Side-chain changes in a minibinder directed at a NUDIX hydrolase

The target is a NUDIX hydrolase from Campylobacterales.

Target sequence: MEKIKAYGICLYKYNKNSTEVLLCKSVNSSDRWGFLKGVANSNETPEETAIREFYEESGITINSKYLEKFYLQKNDTKDIGIYMVNYNSISNIDIYFNNGILYPKYLSSENSEVRFFDIKKLPPIKKKQNTIAQDIIKYLSKL

Starting binder sequence: SVRAQLERVLAIAQGLEATVTKHPELVKPVTNANMEARQAYDGLYAKHGKDPRLAEIIDRTFKAIKKVRVLTRAIRKAQQ

Predicted complex (target, then binder):
Amino acid sequence: MEKIKAYGICLYKYNKNSTEVLLCKSVNSSDRWGFLKGVANSNETPEETAIREFYEESGITINSKYLEKFYLQKNDTKDIGIYMVNYNSISNIDIYFNNGILYPKYLSSENSEVRFFDIKKLPPIKKKQNTIAQDIIKYLSKL
Amino acid sequence: SVRAQLERVLAIAQGLEATVTKHPELVKPVTNANMEARQAYDGLYAKHGKDPRLAEIIDRTFKAIKKVRVLTRAIRKAQQ
């Protein structure tokens, strides 16, 4: 069976008082949150997949020049790769959010909510993403 | 003018919808073009989004771009 490869973007918001990350909650899953990511098409690069999936799930277009550090969690059946993107790098990004919550009109049908969480007060994370989430949080804690 | 710029983005999105409907094999370039249209829209919205004289064209343009996003995602999902 072909290995599944999924890529996404962690949009993080850093300021002197807090660091926050954008997460999504699916309409049909448990109360666990995860990164905005999706399965690569056969002719897509990891960067193309991450940018496309982020756009499809949030309506936000990220220019590839703003992709930063890449985190990769590999296992036998699935790869999960996440590119970091700094919120402050994106022009006009504020128009998408109401107090850290993505306006509902931008949601894909698969997600009930997309919003920022303080890395010190994260919600329950999807179990398959725990390792990559911890790596990302460790990095963001050192900024 | 700002209205003319919004109407141009609207026309682009409507053309992208028509193109990918007729030619679903073009989903990748249409997706990329729609992402560019959204960036152009966002720039106009950031500066002019609260102008009540532009509310109708702003709403139409946004909805047209969103329709392409929903359609291209559905096409990609069907191909997986």
């Amino acid at each position: 069976m072909e290995k599944i490869k999924a890529y996404g973007i962690c949009l993080y918001k850093y300021n002197k008082n807090s660091t926050e990350v954008l997460l999504c909650k699916s309409v049909n899953s448990s109360d666990r949150w995860g990164f905005l990511k999706g399965v690569a098409n056969s002719n897509e690069t990891p960067e193309e997949t991450a940018i496309r999936e982020f756009y499809e799930e949030s309506g936000i277009t990220i220019n590839s020049k703003y992709l930063e550090k890449f985190y990769l969690q590999k296992n036998d059946t699935k790869d999960i790769g996440i590119y970091m993107v700094n919120y402050n790098s994106i022009s006009n990004i504020d128009i998408y959010f109401n107090n850290g919550i993505l306006y509902p009109k931008y949601l894909s049908s698969e997600n009930s909510e997309v919003r920022f969480f303080d890395i010190k007060k994260l919600p329950p994370i999807k179990k398959k993403q725990n390792t990559i989430a911890q790596d990302i949080i460790k990095y963001l804690s050192k900024l | 003018s700002v209205r003319a710029q919004l109407e141009r983005v609207l026309a682009i999105a409507q053309g992208l919808e028509a193109t990918v409907t007729k030619h679903p094999e073009l989903v990748k370039p249409v997706t990329n073009a729609n992402m560019e249209a959204r960036q152009a829209y966002d720039g106009l919205y950031a500066k002019h989004g609260k102008d009540p004289r532009l509310a109708e064209i702003i709403d139409r343009t946004f909805k047209a771009i969103k329709k392409v996003r929903v359609l291209t995602r559905a096409i990609r999902k069907a191909q997986q």

All structures and binding outcomes described here are computed predictions, and none is an experimental measurement.

The first variant, Arg73His in helix 3 of the binder, is predicted to bind far more weakly than the starting design, which serves as the template until a variant betters it. Arg73 forms salt bridges with target Glu53, Glu56, Glu57 and Glu110, whereas histidine makes only hydrogen bonds to Glu56 and Glu110. A shorter, mostly neutral side chain probably cannot satisfy this acidic cluster.

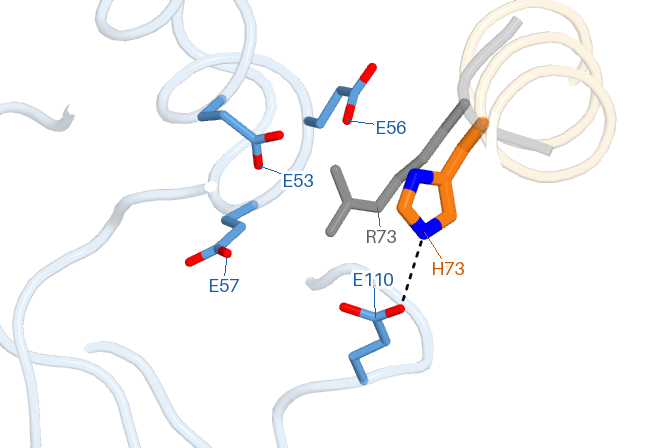
Arg73His beside target Glu53, Glu56, Glu57 and Glu110, with the old side chain gray, the new one orange and target residues blue. Each close-up shows one of several predicted models, with close polar atoms joined by dashes; the description keeps to bonds found in a majority of the models.

Arg76Pro, a turn further along helix 3, ranks worse than the template. The arginine rests against target Arg52 and pairs with Glu56, while proline holds no lasting contact. New contacts elsewhere, including binder Lys77 against target Asn41, do not compensate. Proline lacks a backbone amide hydrogen and may also disturb the helix.

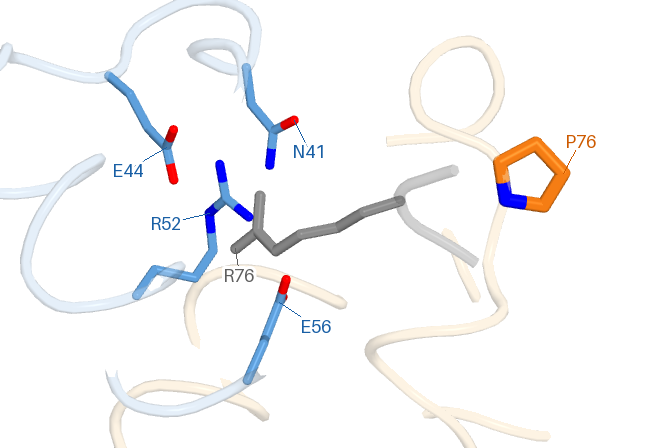
Arg76Pro with target Asn41, Glu44, Arg52 and Glu56.

With Arg69Tyr, also in helix 3, predicted binding is greatly reduced. Arg69 lies across target Tyr55, Glu56 and Gly59 and hydrogen-bonds to the backbone of Glu56 and Tyr106. The variant cannot be placed reliably on the target, so its contacts are unknown, but a rigid phenol seems unlikely to reproduce those backbone bonds.

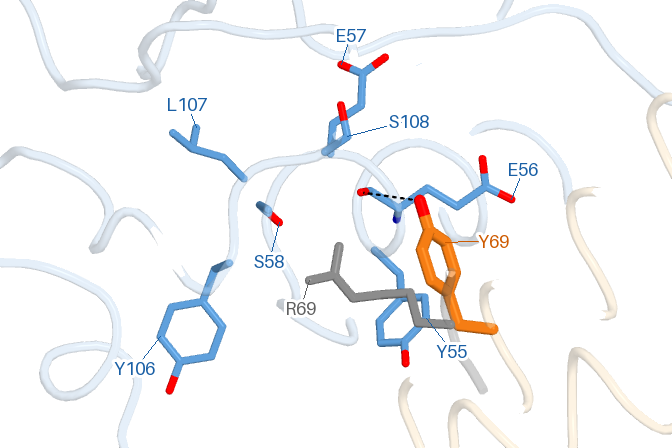
Arg69Tyr among target residues including Tyr55, Glu56 and Tyr106.

The paired helix 3 changes Arg73Lys and Lys77Ala are expected to reduce affinity sharply. In the template, Arg73 engages the target's acidic cluster and Lys77 only grazes target Glu110; the variant yields no dependable complex. Loss of arginine's broad guanidinium group is the likelier cause, although the two changes are not separated.

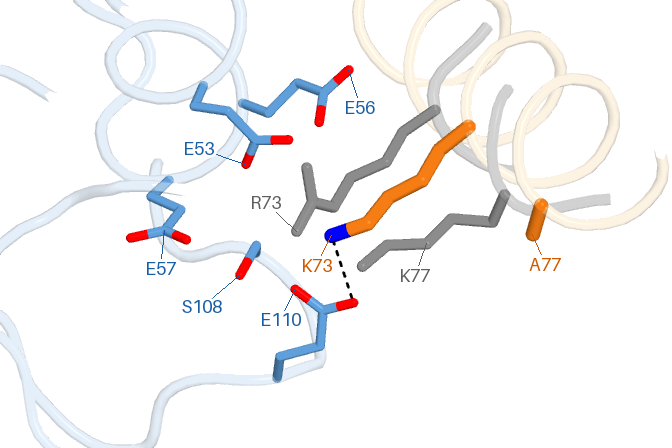
Arg73Lys and Lys77Ala with target Glu53, Glu56, Glu57, Ser108 and Glu110.

A variant combining Met35His in helix 2 with Lys77Arg in helix 3 is far inferior by the score. Its binding geometry is uncertain. Met35 normally nestles against target Ile51, Tyr55 and Thr61, whereas Lys77 is peripheral. A polar ring may suit that largely nonpolar patch poorly, but either change could contribute.

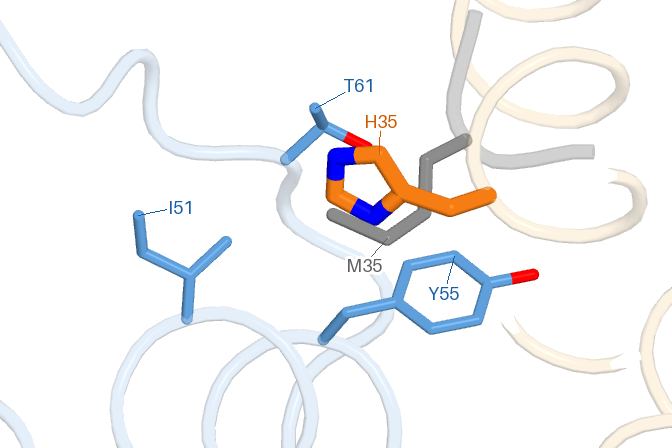
Met35His with target Ile51, Tyr55 and Thr61.

Lys28Leu, in helix 2, leaves predicted binding essentially unchanged, and the template is retained. Lysine makes a salt bridge with target Glu48 and a hydrogen bond to the backbone of Asn43; leucine instead leans on target Asn41. Either the polar contacts are worth little, as is common near solvent, or the new packing offsets their loss.

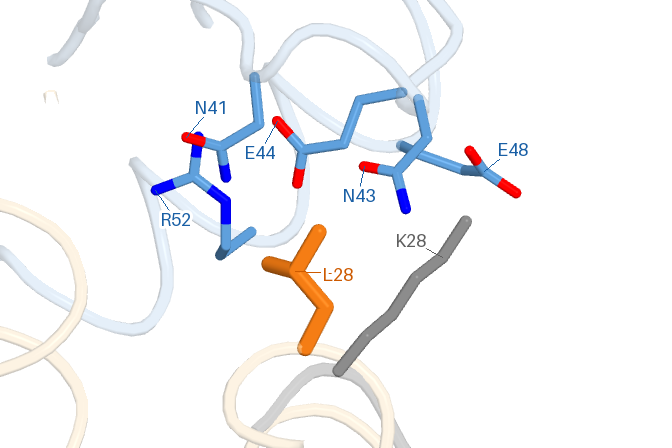
Lys28Leu near target Asn41, Asn43 and Glu48.

Arg73Asn ranks far worse than the template. Asparagine merely touches target Glu56, and the salt bridges from this position disappear. The binder also sheds a positive charge close to target Arg52, but, as with histidine, any relief from repulsion appears small beside the lost attraction to the glutamates.

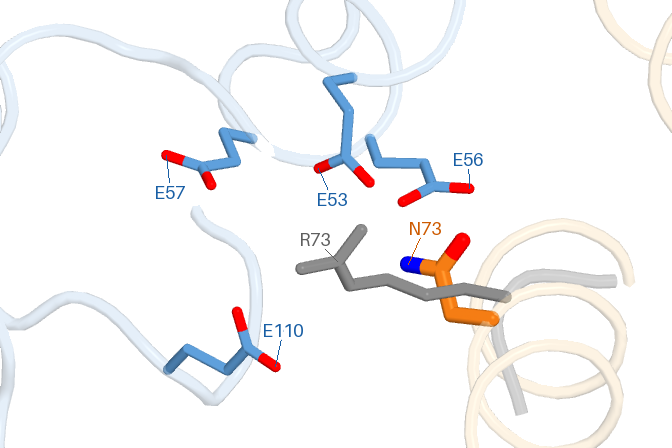
Arg73Asn with target Glu53, Glu56, Glu57 and Glu110.

The helix 2 variant Asn34Arg is predicted to bind much more weakly. Asn34 hydrogen-bonds to target Tyr55, and no trustworthy arrangement of the two proteins emerges with arginine in its place. Binder Met35, Arg38 and Arg69 already surround that tyrosine, so there may be no room for another long, charged side chain.

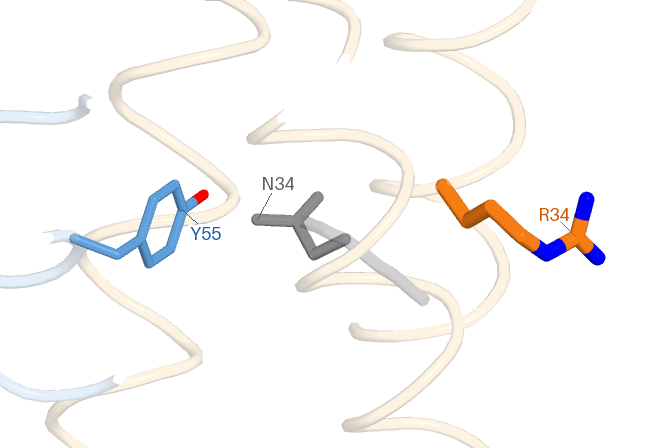
Asn34Arg, superimposed on the template's pose, beside target Tyr55.

Met35Ser is expected to reduce affinity substantially. Serine still touches target Tyr55 and forms a hydrogen bond to Thr61, but methionine's packing against Ile51 and Thr61 is gone. This single change suggests that covering the patch with a nonpolar side chain matters more than adding a polar bond to it.

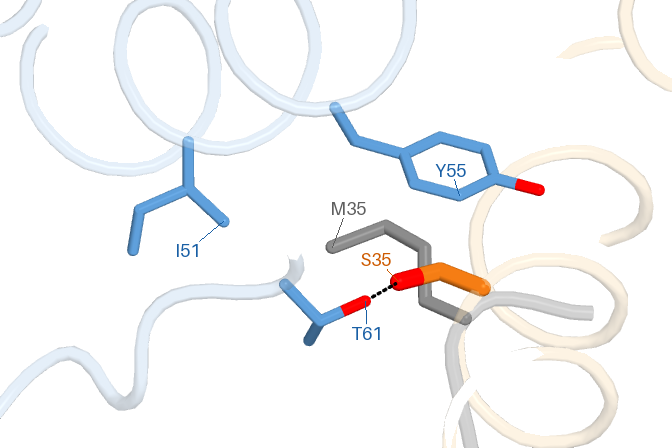
Met35Ser with target Ile51, Tyr55 and Thr61.

With Glu36Asp and Ala46Asn together in helix 2, predicted binding is improved, and this variant becomes the template. Residue 36 has no persistent target contact in either form, and residue 46 sits against target Asn92 in both. Nearby, binder Asn34 gains packing on target Tyr55, while binder Arg38 gains packing and Gln39 a hydrogen bond with target Thr61. Helix 2 may be seated better, though this comparison cannot credit either change alone.

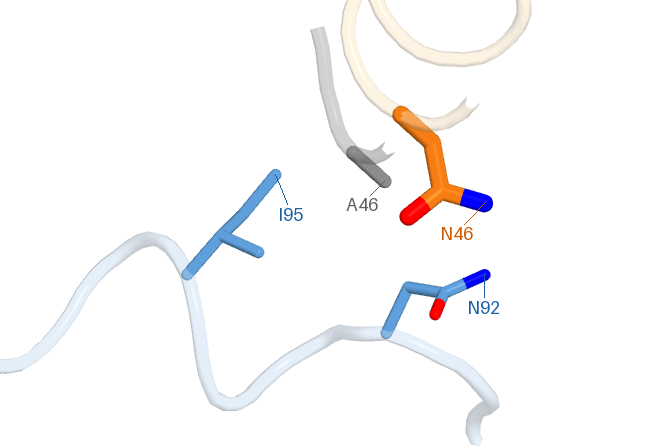
Ala46Asn with target Asn92 and Ile95.

Asp42Glu, in helix 2, is markedly inferior to the new template by the score. Glutamate keeps the hydrogen bond to target Tyr96 and adds packing against it. However, binder Arg38 shifts from target Thr61 and Tyr106 towards Tyr96, and binder Asn34 loses its packing on target Tyr55. The extra methylene appears to displace its neighbours at a cost that the added contacts do not repay.

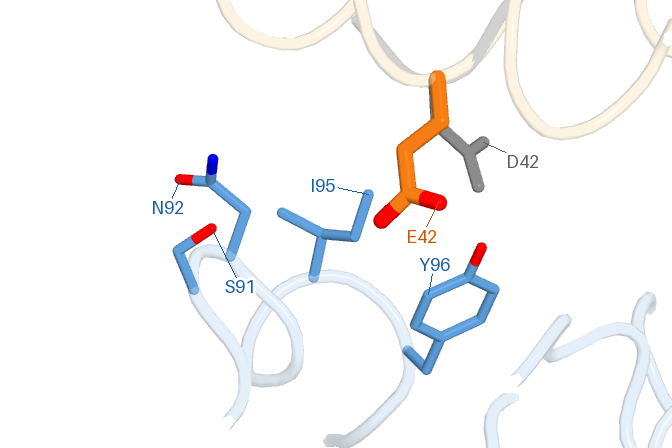
Asp42Glu with target Ser91, Asn92, Ile95 and Tyr96.

Met35Phe ranks far worse. Methionine lies against target Tyr55 and Thr61 in this template, whereas the phenylalanine variant has no well-defined docking. Taken with the serine result, this suggests that the site needs nonpolar bulk of a particular shape, which a flexible chain supplies and a rigid ring does not.

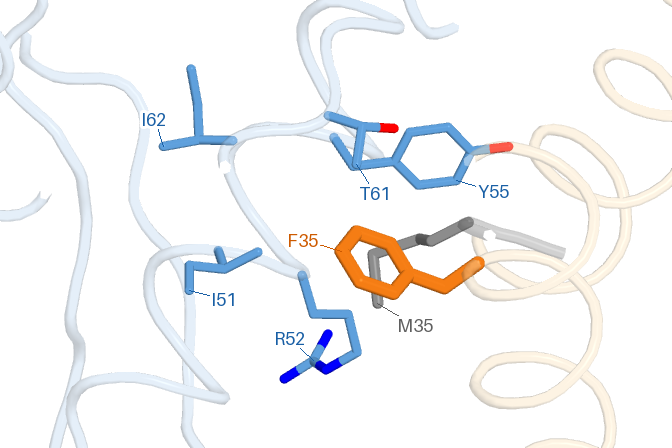
Met35Phe among target residues including Ile51, Tyr55 and Thr61.

The helix 1 variant Ile12Thr is predicted to bind more tightly and becomes the template. Neither residue makes sustained contact with the target. At the interface, binder Arg38 loses its hydrogen bond to the backbone of target Gly59 and its packing on Thr61, and binder Gln39 loses its hydrogen bond to that threonine. The contacts do not explain the gain.

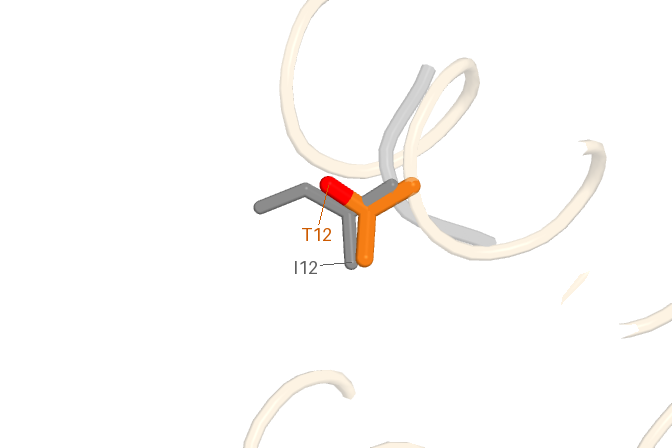
Ile12Thr, with no target residue near enough to be drawn.

The reversion Asn46Ala is expected to reduce affinity greatly, so asparagine stays. Both residues touch target Asn92, but with alanine binder Asn34 loses its packing on target Tyr55 and binder Arg69 a hydrogen bond to that residue's backbone, although binder Arg38 regains its bond to target Gly59. Asn46 thus matters in this template, perhaps by positioning helix 2, and it probably contributed to the earlier paired improvement.

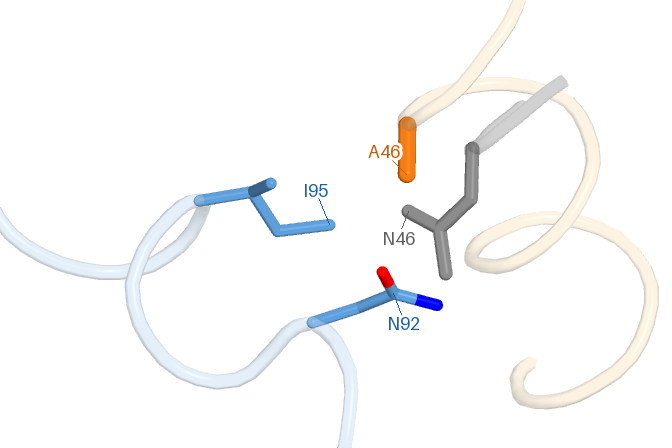
Asn46Ala with target Asn92 and Ile95.

Arg38Gln, in helix 2, is superior by the score and is carried into the template. Glutamine preserves arginine's packing against target Tyr55. Further along the helix, binder Asp42 and Asn46 settle against target Tyr96 and Ile95 respectively, while binder Asn34 gives up its packing on Tyr55. A smaller, neutral residue may let that end of the helix approach more closely. Since the Asn34 packing is lost here too, it is unlikely by itself to explain the earlier setbacks.

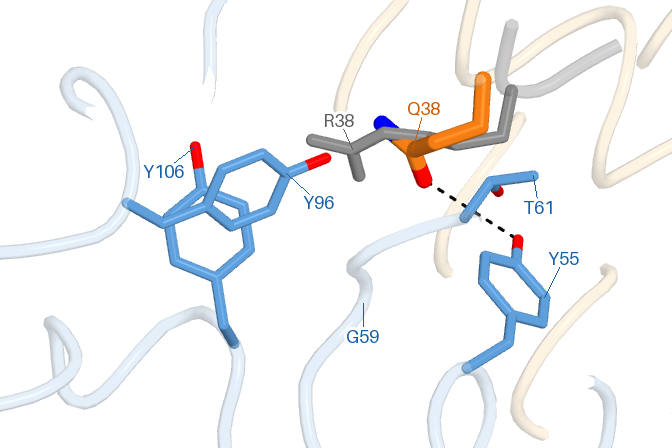
Arg38Gln with target Tyr55, Gly59, Thr61, Tyr96 and Tyr106.

With Arg76Phe, predicted binding is about the same, and the change is not adopted. Phenylalanine keeps the packing against target Asn41 and Arg52. It forfeits salt bridges to target Glu53 and Glu56 but also removes a like charge beside Arg52, and these effects plausibly cancel.

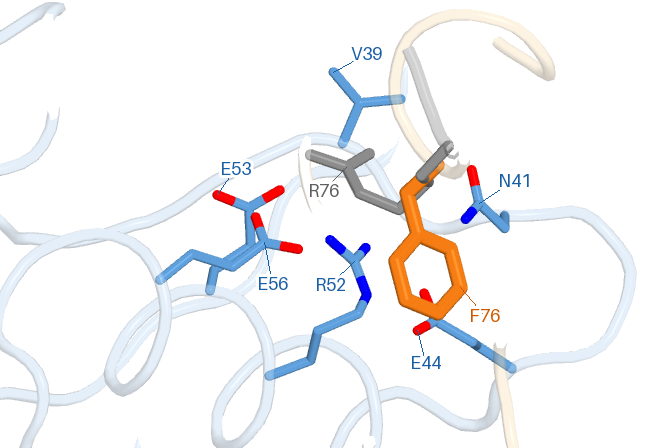
Arg76Phe near target Asn41, Arg52, Glu53 and Glu56.

Arg76Lys is predicted to bind more weakly than the template. Lysine also lies against target Asn41 and Arg52 and lacks the salt bridges, but unlike phenylalanine it keeps a positive charge near Arg52. It seems to bear the cost of that charge without the benefit.

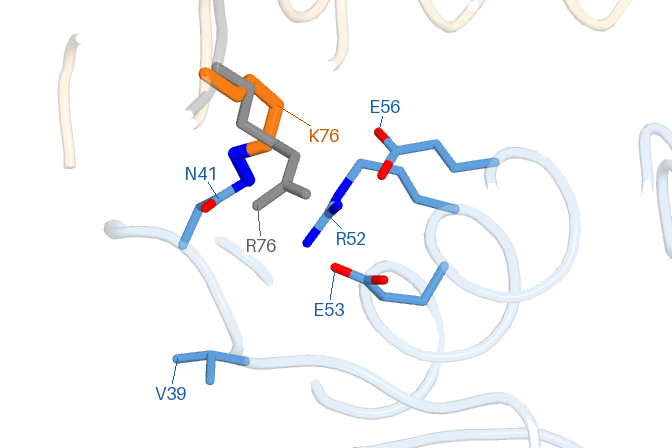
Arg76Lys with target Val39, Asn41, Arg52, Glu53 and Glu56.

Combining Phe62Lys and Arg76Leu in helix 3 gives a variant that ranks far worse. Phe62 rests on target Lys105 and Tyr106, and lysine replaces this packing with a like charge near Lys105. Leu76 retains contact only with target Arg52, and binder Arg69 loses its packing on target Glu56. Both changes look unfavorable, and their shares cannot be assigned.

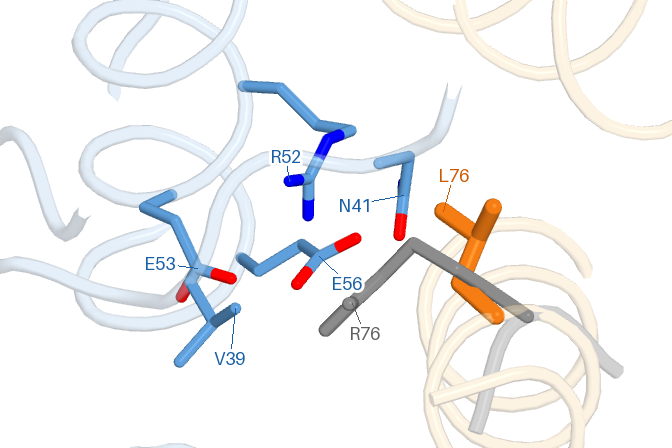
Arg76Leu with target Val39, Asn41, Arg52, Glu53 and Glu56.

The best design overall carries Ile12Thr, Glu36Asp, Arg38Gln and Ala46Asn. It ranks far better than the starting design, and its interface is modelled with confidence.

Final binder sequence: SVRAQLERVLATAQGLEATVTKHPELVKPVTNANMDAQQAYDGLYNKHGKDPRLAEIIDRTFKAIKKVRVLTRAIRKAQQ

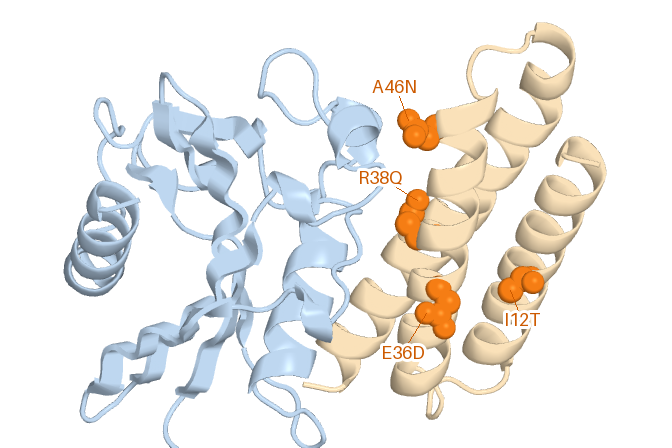
The whole final complex, with the target pale blue, the binder pale orange and the side chains that differ from the start as orange spheres.

The predictions favor a binder that meets this target with helices 2 and 3. On helix 3 they favor arginine at position 73, facing target Glu53, Glu56 and Glu110, and arginine at 69, reaching the backbone of target Glu56 and Tyr106. Position 76 accepts arginine or phenylalanine, perhaps because both offer a flat group to target Arg52. Phenylalanine at 62, against target Lys105 and Tyr106, seems worth keeping, although it is never changed alone.

On helix 2 the predictions favor a flexible nonpolar methionine at 35 and neutral amides at 34 and 38, all around target Tyr55, with a short aspartate at 42 and asparagine at 46 against target Asn92, Ile95 and Tyr96. Position 28 tolerates either lysine or leucine, and threonine at 12 helps from outside the interface for reasons that remain unclear. The changes to avoid, on these predictions, are shorter neutral residues at 73, tyrosine at 69, proline or lysine at 76, a small polar residue or a ring at 35, longer side chains at 34 and 42, and alanine at 46.